The binder covers a surface of TRAF3-interacting protein 1 from Neoptera where hydrophobic side chains from a helix and a neighboring loop form a patch bordered by lysines. Every structure and outcome described here comes from computational prediction, and none has been measured.

The target sequence, which may be one domain of the protein, is: MTDEVRPEVIKKTQDLLGKYFKKPPLTEKLLRKPPFRFLHDIITAIIKETGFLKGLFTDEELNSDNIKDKEGKLAFLTKLIDVVKLISGANLTVRASKIVSGQEPTKTNELLQAIGKALDKK

The starting design, a 70-residue minibinder, is: MSREERIREARRRMERFFSPEEIEELFREAGIEELLEFIFLQFSSEEEIDRNLRRLGRLLLRWIRERRRR

The two are predicted to dock like this:
């Protein structure tokens, strides 16, 4: 499969982000094809544990029960990608639509890695 | 430079690009100060800092205004 994530990419994501929160667990299965709920849980955990990205999302957007349709998922991810690109300086090519459809998981891992690198600078 | 100094400087620089009303709108939002700090931590040149503060301010204003329309 052309969308397969290399093991070293998964380990890099685990190493960069795993130190900031205990849940959700950054399992190989979830990082190989990250569903929206998993990504939302990661962002919620980062805000809770570090304060990073606080203010980007309303309390309603941080409750996964309020984001059930594709439009809401795209809006959440588009805001996240735009801000992370800007504050990390990373040249990210990930797109919200690809994340929602479960495509190009290496690029989704690169987004998560950029968040971790930005946190390391804080 | 302290966190307070970085935030004060960020506001001062953003006043060159945004109206007083826009500045009040932005700084009313919880969490903006943390995002502004990251611009100073990520970029070192005055040119890059100004460019990214302007970009961040425009993105945030767009999202604030979109929330009001909904």
């Amino acid at each position: 499969m052309t969308d397969e994530v290399r093991p070293e990419v998964i380990k890099k994501t685990q190493d960069l982000l795993g130190k900031y929160f205990k849940k959700p667990p950054l399992t190989e299965k979830l990082l190989r094809k990250p569903p929206f709920r998993f990504l939302h849980d990661i962002i919620t955990a980062i805000i809770k544990e570090t304060g990073f990205l606080k203010g980007l999302f309303t309390d309603e957007e941080l409750n996964s029960d309020n984001i059930k349709d594709k439009e809401g998922k795209l809006a959440f991810l588009t805001k996240l990608i735009d801000v992370v690109k800007l504050i990390s300086g990373a040249n990210l090519t990930v797109r919200a639509s690809k994340i929602v459809s479960g495509q190009e998981p290496t690029k989704t891992n690169e987004l998560l890695q950029a968040i971790g690198k930005a946190l390391d600078k804080k | 430079m302290s966190r307070e100094e970085r935030i004060r400087e960020a506001r001062r620089r953003m006043e060159r690009f945004f109206s007083p009303e826009e500045i009040e709108e932005l700084f009313r939002e919880a969490g903006i100060e943390e995002l502004l700090e990251f611009i100073f931590l990520q970029f070192s040149s005055e040119e890059e800092i100004d460019r990214n503060l302007r970009r961040l301010g425009r993105l945030l204003l767009r999202w604030i205004r979109e929330r009001r329309r909904r």

Helices 3 and 4 of the binder lie across target Phe52, Leu56, Val83, Leu86 and Ile87, with target Lys79, Lys121 and Lys122 at the margins. Each variant is made from and compared with the working design, the best one so far, which is initially the starting design.

## Variant 1: Leu35 to Ile

Binder Leu35, in helix 3, rests against target Ile87. Replacing it with Ile is predicted to leave binding essentially unchanged, and Leu stays. Ile35 meets target Leu56 instead, so one hydrophobic contact appears to be traded for another of similar value.

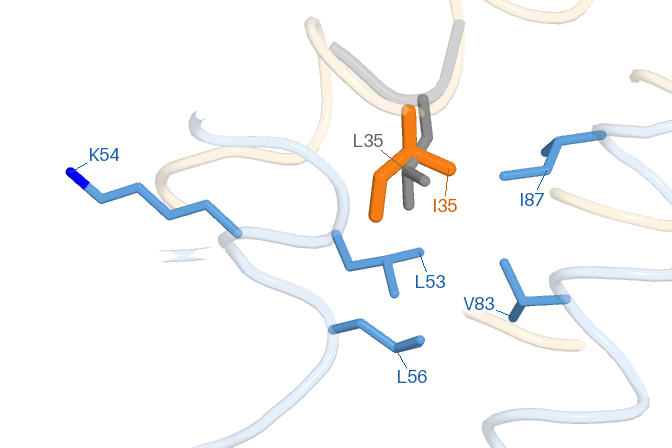
Leu35 to Ile, with the old side chain in gray, the new one in orange and target residues, including Leu56, Val83 and Ile87, in blue. Dashes in these pictures mark polar contacts in a single prediction; the discussion ignores those that don't recur across predictions.

## Variant 2: Leu56 to Gln

Binder Leu56, in helix 4, packs against target Leu86. Gln here is predicted to destabilize the complex greatly and is not adopted. No reliable binding arrangement emerges, plausibly because a polar amide is poorly accommodated against the hydrophobic patch.

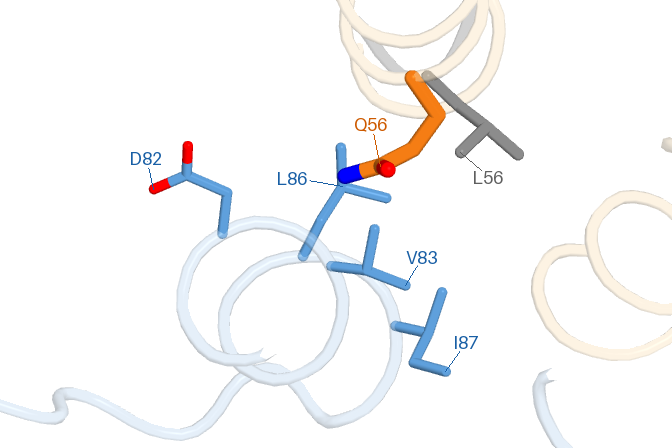
Leu56 to Gln, overlaid on the earlier design's pose beside target Val83, Leu86 and Ile87.

## Variant 3: Ala30 to Phe

Binder Ala30, in helix 3, only grazes target Lys54 and Gly55. Its replacement with Phe is computed to be about neutral and is not kept. The ring reaches target Leu56, but this added contact seems to offer little net benefit.

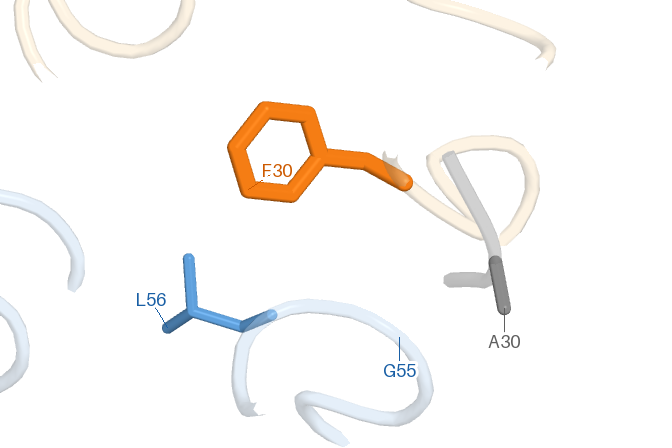
Ala30 to Phe near target Gly55 and Leu56, with the old binder overlaid on the new pose.

## Variant 4: Leu56 to Asp and Arg67 to Gln

In helix 4, binder Leu56 contacts target Leu86, while binder Arg67 lies against target Thr58, near the like charge of target Lys79. Changing them to Asp and Gln is predicted to weaken binding sharply, and both are discarded. The binder cannot be placed with confidence. Burying a carboxylate at position 56 probably outweighs any relief of repulsion at 67, although the effects are not separated.

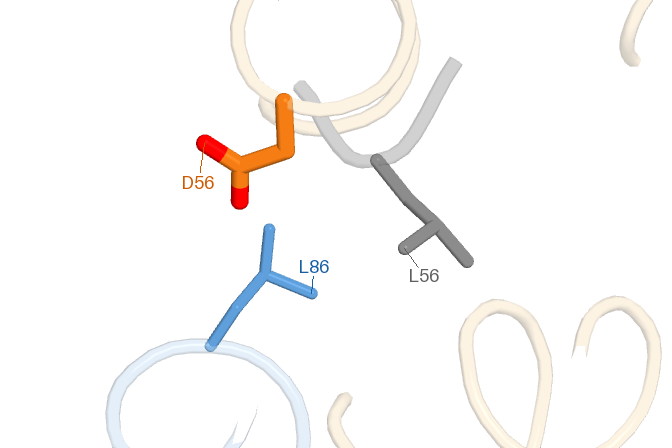
Leu56 to Asp, overlaid on the earlier design's pose next to target Leu86.

## Variant 5: Met14 to Arg and Glu34 to Asp

Binder Met14, in helix 1, has no consistent target contact, and Glu34, in helix 3, brushes target Gly51 and Lys122. Arg and Asp at these positions are computed to be highly unfavorable, so neither is retained. There is no dependable pose to explain the loss. Arg14 might disturb the binder's own fold, or the shorter Asp34 might reach the target lysine less easily.

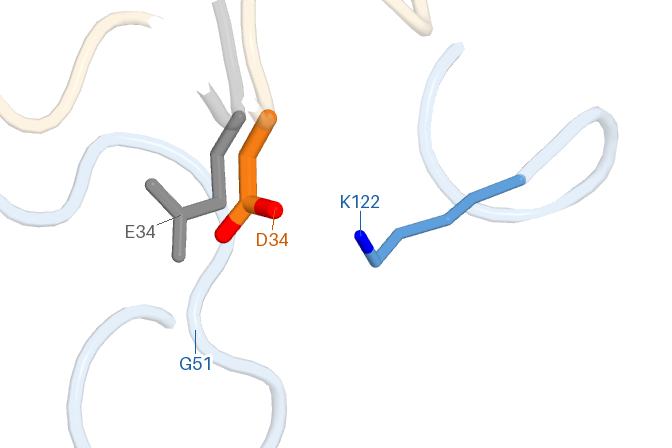
Glu34 to Asp, shown with target Gly51 and Lys122.

## Variant 6: Leu56 to Phe

Binder Leu56, which sits against target Leu86, becomes aromatic. This is expected to reduce affinity, and Leu remains. The binding geometry is uncertain, though the penalty is smaller than with Gln. The position seems to need both hydrophobicity and a size and shape close to leucine's.

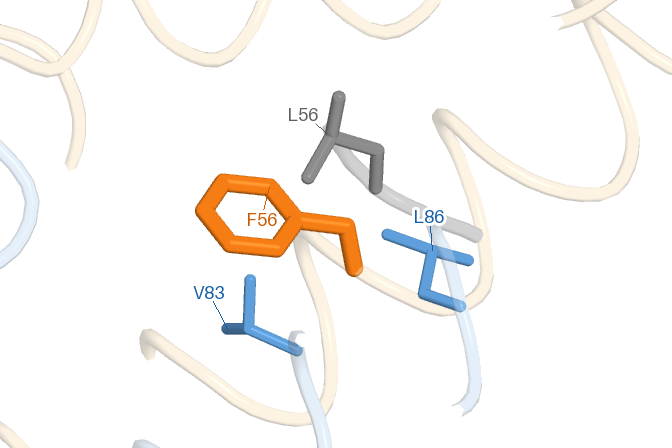
Leu56 to Phe beside target Val83 and Leu86.

## Variant 7: Gln42 to Asn and Asn52 to Arg

Binder Gln42, in helix 3, lies along target Ile87, Ser88 and Gly89, hydrogen bonding to the Ser88 backbone and to target Lys121. Binder Asn52, in helix 4, scarcely reaches target Leu86. Replacing them with Asn and Arg is predicted to stabilize the complex, and both enter the working design.

Asn42 keeps the bond to target Lys121, packs against it and Ser88, and bonds to the Ile87 backbone. Arg52 hydrogen bonds to the backbone of target Lys85 and Leu86, and binder Leu35 gains contact with target Val83. A long, positive side chain should suit the exposed carbonyls at the end of this target helix, but neither replacement can be credited alone.

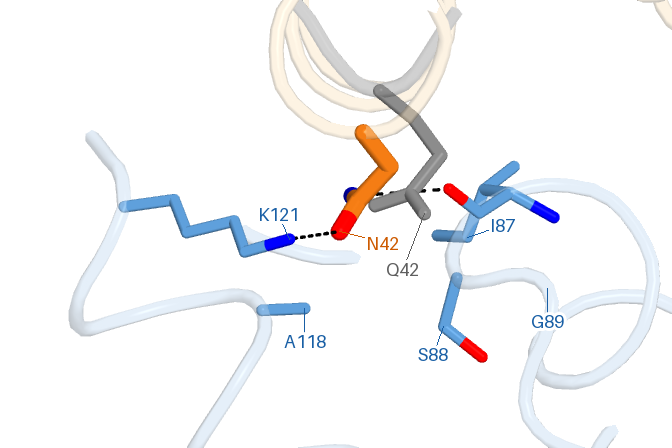
Gln42 to Asn among target Ile87, Ser88, Gly89 and Lys121.

## Variant 8: Phe38 to Ile and Arg52 to Lys

Binder Phe38, in helix 3, touches target Phe52, Ile87, Ala118 and Lys122, and binder Arg52 bonds to the backbone of target Lys85 and Leu86. With Ile and Lys in their places, affinity is expected to be similar, and the working design stands. Ile38 preserves the ring's contacts except target Ala118. Lys52 leans on target Leu86 without the hydrogen bonds, and binder Asn42 loses its packing against target Ser88. A long, positive side chain at 52 may be adequate even without those bonds.

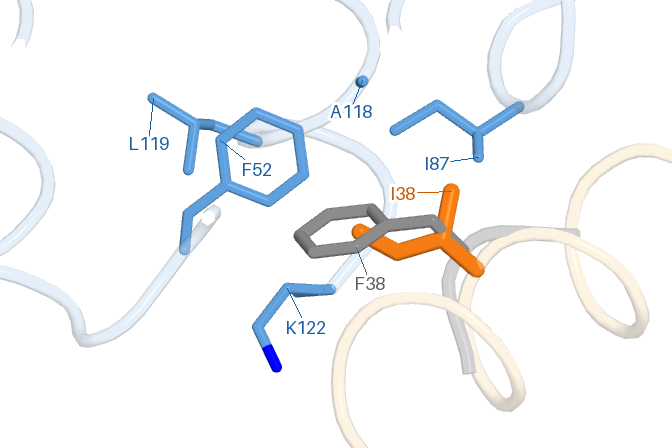
Phe38 to Ile, surrounded by target Phe52, Ile87, Ala118 and Lys122.

## Variant 9: Leu41 to Asn and Asn42 to Gly

In helix 3, binder Leu41 skims target Lys121 and Lys122, while Asn42 bonds to target Ile87 and Lys121 and touches Ser88. Changing them to Asn and Gly is computed to make little difference, and the pair is not carried forward. Neither new residue holds a steady contact, and binder Leu35 loses target Val83. However, binder Phe43 gains target Ile87, and binder Leu59 gains target Asp82 and Val83. This repacking may offset the missing hydrogen bonds.

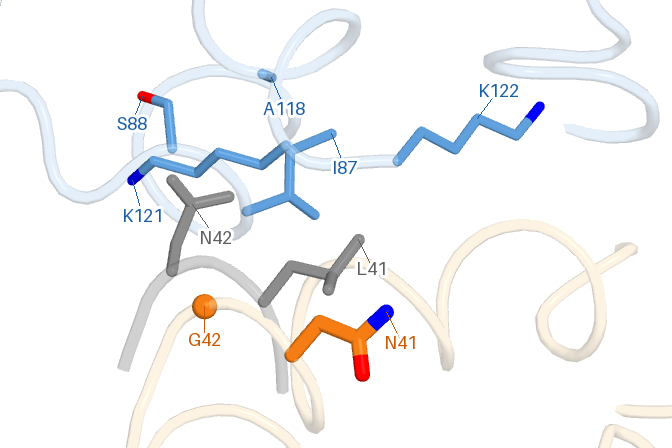
Leu41 to Asn and Asn42 to Gly near target Ile87, Ser88, Lys121 and Lys122.

## Variant 10: Arg52 to Phe

Phe replaces binder Arg52, which donates hydrogen bonds to the backbone of target Lys85 and Leu86. The replacement is predicted to weaken binding severely, and Arg is retained. No convincing pose is found. A rigid, uncharged ring probably suits the carbonyls at the helix end much less well than flexible, positive Arg or Lys.

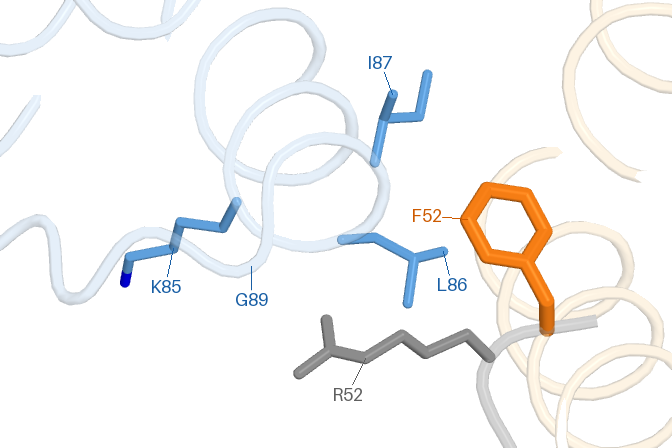
Arg52 to Phe alongside target Lys85, Leu86, Ile87 and Gly89.

## Variant 11: Phe38 to Gln

Binder Phe38, nestled among target Phe52, Ile87, Ala118 and Lys122, becomes Gln. This is expected to enhance affinity, and Gln38 joins the working design. It still packs against target Ile87 and Ala118 and adds a hydrogen bond to the Ala118 backbone. Together with the earlier tolerance of Ile, this suggests that the site needs no aromatic ring and rewards a side chain that can both pack and donate a hydrogen bond.

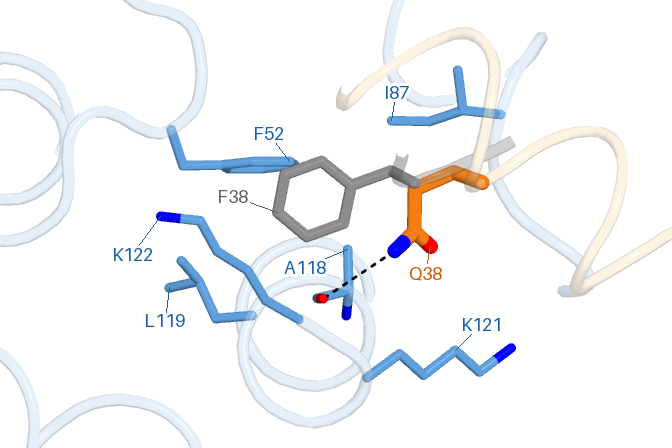
Phe38 to Gln, shown with target Phe52, Ile87, Ala118 and Lys122.

## Variant 12: Glu21 to Gly

Binder Glu21, in helix 2, makes no lasting contact with the target. Gly is predicted to leave the stability of the complex about the same and is not adopted. It makes no contact either, consistent with a position outside the interface.

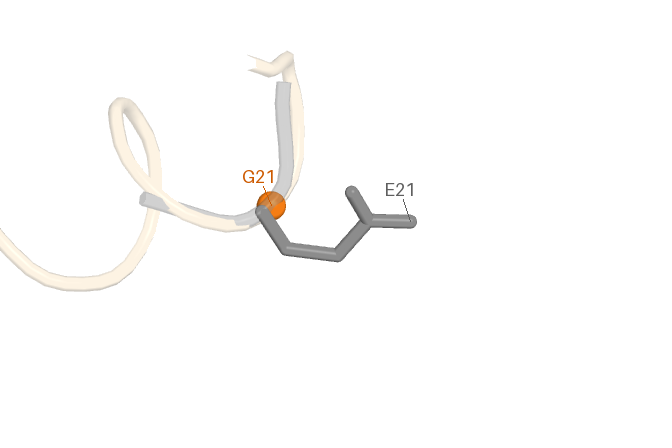
Glu21 to Gly, with no target residue close enough to be drawn.

## Variant 13: Arg55 to Phe and Leu56 to Tyr

In helix 4, binder Arg55 rests on target Leu86, and binder Leu56 on target Val83 and Leu86. Replacing them with Phe and Tyr is computed to be strongly unfavorable, and both are dropped. The binder's placement becomes unreliable. The earlier result with Phe at 56 suggests that Tyr is too bulky there, although the ring at 55 may also contribute.

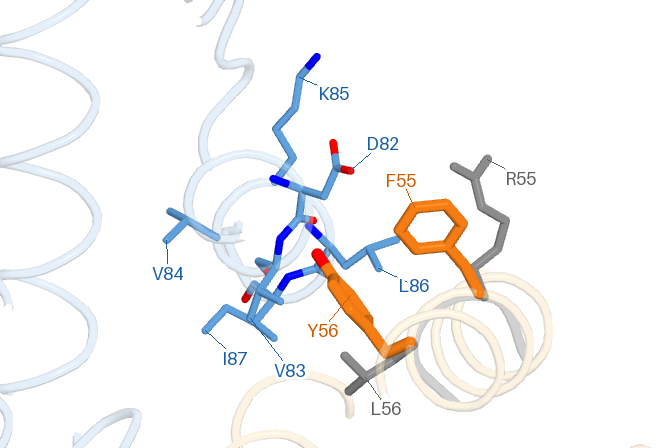
Arg55 to Phe and Leu56 to Tyr, overlaid on the earlier design's pose near target Asp82, Val83, Leu86 and Ile87.

## Variant 14: Gly31 to Asp and Leu35 to Val

In helix 3, binder Gly31 lightly touches target Lys54, and Leu35 packs against target Val83 and Ile87. Asp and Val here are predicted to destabilize the complex and are not kept. Asp31 only grazes target Lys54 and Gly55. Val35 contacts target Leu56 in place of leucine's partners, while binder Trp63 loses target Leu56. The shorter Val may fill the patch less well, though a cost from Asp31 cannot be excluded.

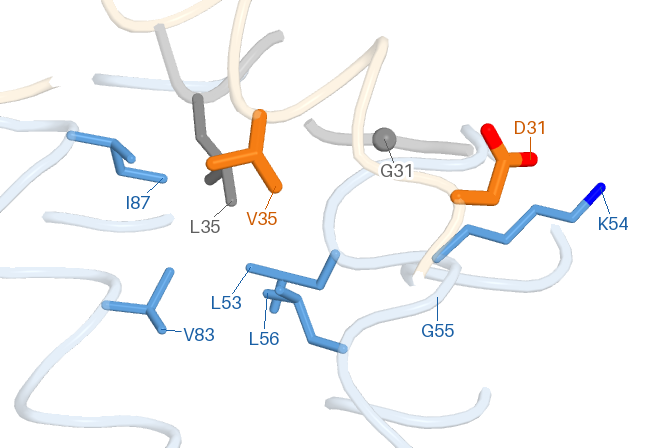
Gly31 to Asp and Leu35 to Val beside target Lys54, Leu56, Val83 and Ile87.

## Variant 15: Glu29 to Asn and Phe43 to Ile

Both positions lie in binder loops, with Glu29 just reaching target Gly55 and Phe43 covering target Ser88 and Gly89. Changing them to Asn and Ile is predicted to strengthen binding, and both are carried forward. Asn29 and Ile43 touch those same partners only faintly, but binder Arg52 gains packing against target Leu86 and a hydrogen bond to the Ser88 backbone. Removing the ring may let Arg52 settle closer, although the two replacements are not tested separately.

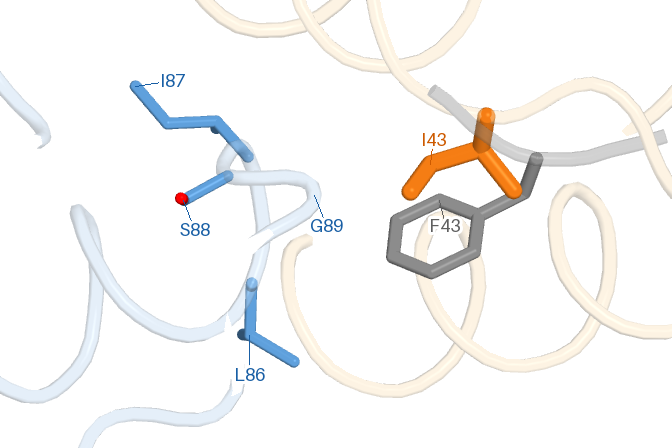
Phe43 to Ile next to target Leu86, Ile87, Ser88 and Gly89.

## Variant 16: Arg55 to Val

Val replaces binder Arg55, which lies against target Leu86. The change is computed to be roughly neutral, so Arg stays. Val55 makes the same contact, suggesting that the nonpolar part of the side chain matters more here than its charge.

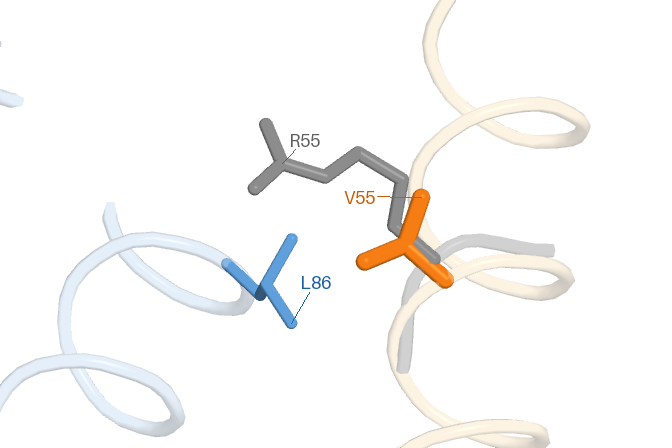
Arg55 to Val beside target Leu86.

## Variant 17: Asn42 to Asp and Arg52 to Gln

Binder Asn42 hydrogen bonds to target Lys121 and the Ile87 backbone, and binder Arg52 to the backbone of target Lys85, Leu86 and Ser88. Replacing them with Asp and Gln is expected to reduce affinity greatly, and the working design is unchanged. Asp42 merely touches target Lys121, Gln52 merely touches target Leu86, and binder Leu35 loses target Val83. Earlier variants tolerate losing the bonds at either position, so the cost may come from losing both sets, or from a more negative charge near the target's carbonyls.

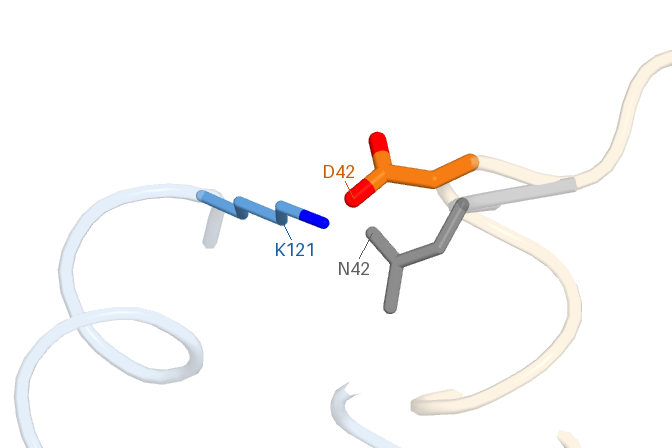
Asn42 to Asp near target Lys121, with the old binder overlaid on the new pose.

## Variant 18: Ile32 to Met and Trp63 to Ile

Binder Ile32, in helix 3, has no regular target contact, whereas Trp63, in helix 4, spans target Leu56, Lys79 and Val83. Met and Ile at these positions are computed to be favorable, and both enter the working design.

Met32 brushes target Lys54 and Gly55, and Ile63 retains only target Lys79. Elsewhere, the backbone of binder Leu41 hydrogen bonds to target Lys121, binder Asn42 packs against target Ile87, and binder Arg67 bonds to the backbone of target Leu56. Binder Gln38 loses its packing against target Ile87 and Ala118. These scattered changes suggest that the helices reseat slightly, an effect that cannot be assigned to either replacement alone.

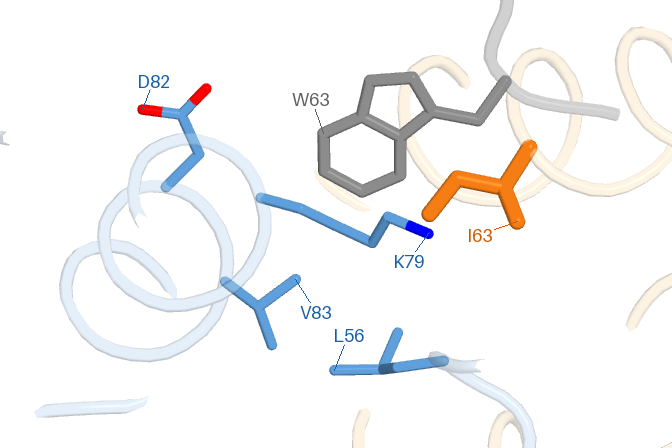
Trp63 to Ile among target Leu56, Lys79, Asp82 and Val83.

## Variant 19: Glu34 to Gly and Ile39 to Arg

In helix 3, binder Glu34 now forms a salt bridge with target Lys122, and Ile39 sits on target Ile87. Changing them to Gly and Arg is predicted to destabilize the complex severely, and neither is kept. No trustworthy pose remains. Gly removes the acidic partner and may loosen the helix, while Arg brings a charge to the hydrophobic patch, so either could account for the loss.

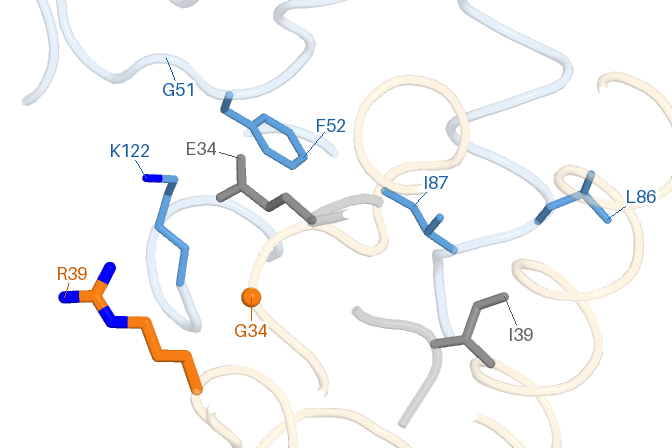
Glu34 to Gly and Ile39 to Arg, overlaid on the earlier design's pose near target Phe52, Ile87 and Lys122.

## The resulting design

The best design overall is variant 18, with the sequence: MSREERIREARRRMERFFSPEEIEELFRNAGMEELLEQIFLNISSEEEIDRRLRRLGRLLLRIIRERRRR

It carries Glu29 to Asn, Ile32 to Met, Phe38 to Gln, Gln42 to Asn, Phe43 to Ile, Asn52 to Arg and Trp63 to Ile. Together these are predicted to strengthen binding greatly relative to the starting design, and the interface is modelled with confidence.

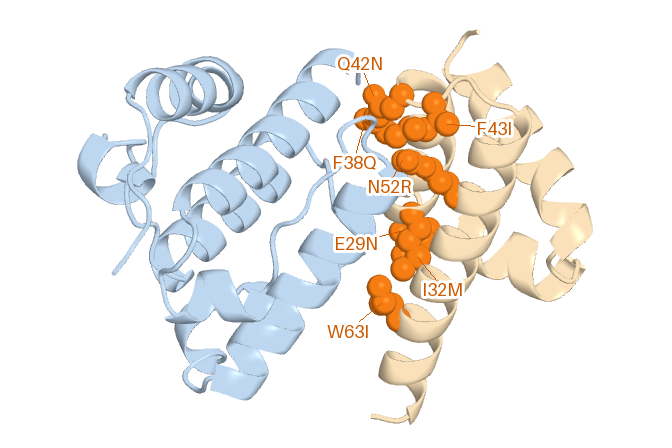
The whole final complex, with the target in pale blue, the binder in pale orange and the side chains that differ from the start as orange spheres.

## What the target favors

The predictions favor an aliphatic center. Binder Leu35 covers target Phe52, Leu56, Val83 and Ile87, and binder Ile39 adds to the contact with Ile87. Binder Leu56 meets target Val83 and Leu86, with binder Leu59 alongside on target Asp82 and Val83. Position 35 accepts Ile, whereas every variant that alters position 56 is computed to be unfavorable.

Around this center, the predictions favor polar groups that reach the target's backbone and lysines. Binder position 52 suits a long, positive side chain, with Arg bonding to the backbone of target Lys85, Leu86 and Ser88. Binder Gln38, the only gain isolated as a single replacement, bonds to the backbone of target Ala118. Binder Asn42 links target Ile87 and Lys121, though it appears dispensable, and binder Glu34 pairs with target Lys122. Large rings seem unnecessary at binder positions 38, 43 and 63.

The predictions argue against polar or aromatic residues at binder position 56 and against Phe at 52. On the less certain evidence of paired replacements, they also disfavor a charge at 39, a shorter side chain at 34 or 35, and giving up the hydrogen bonds at 42 and 52 together.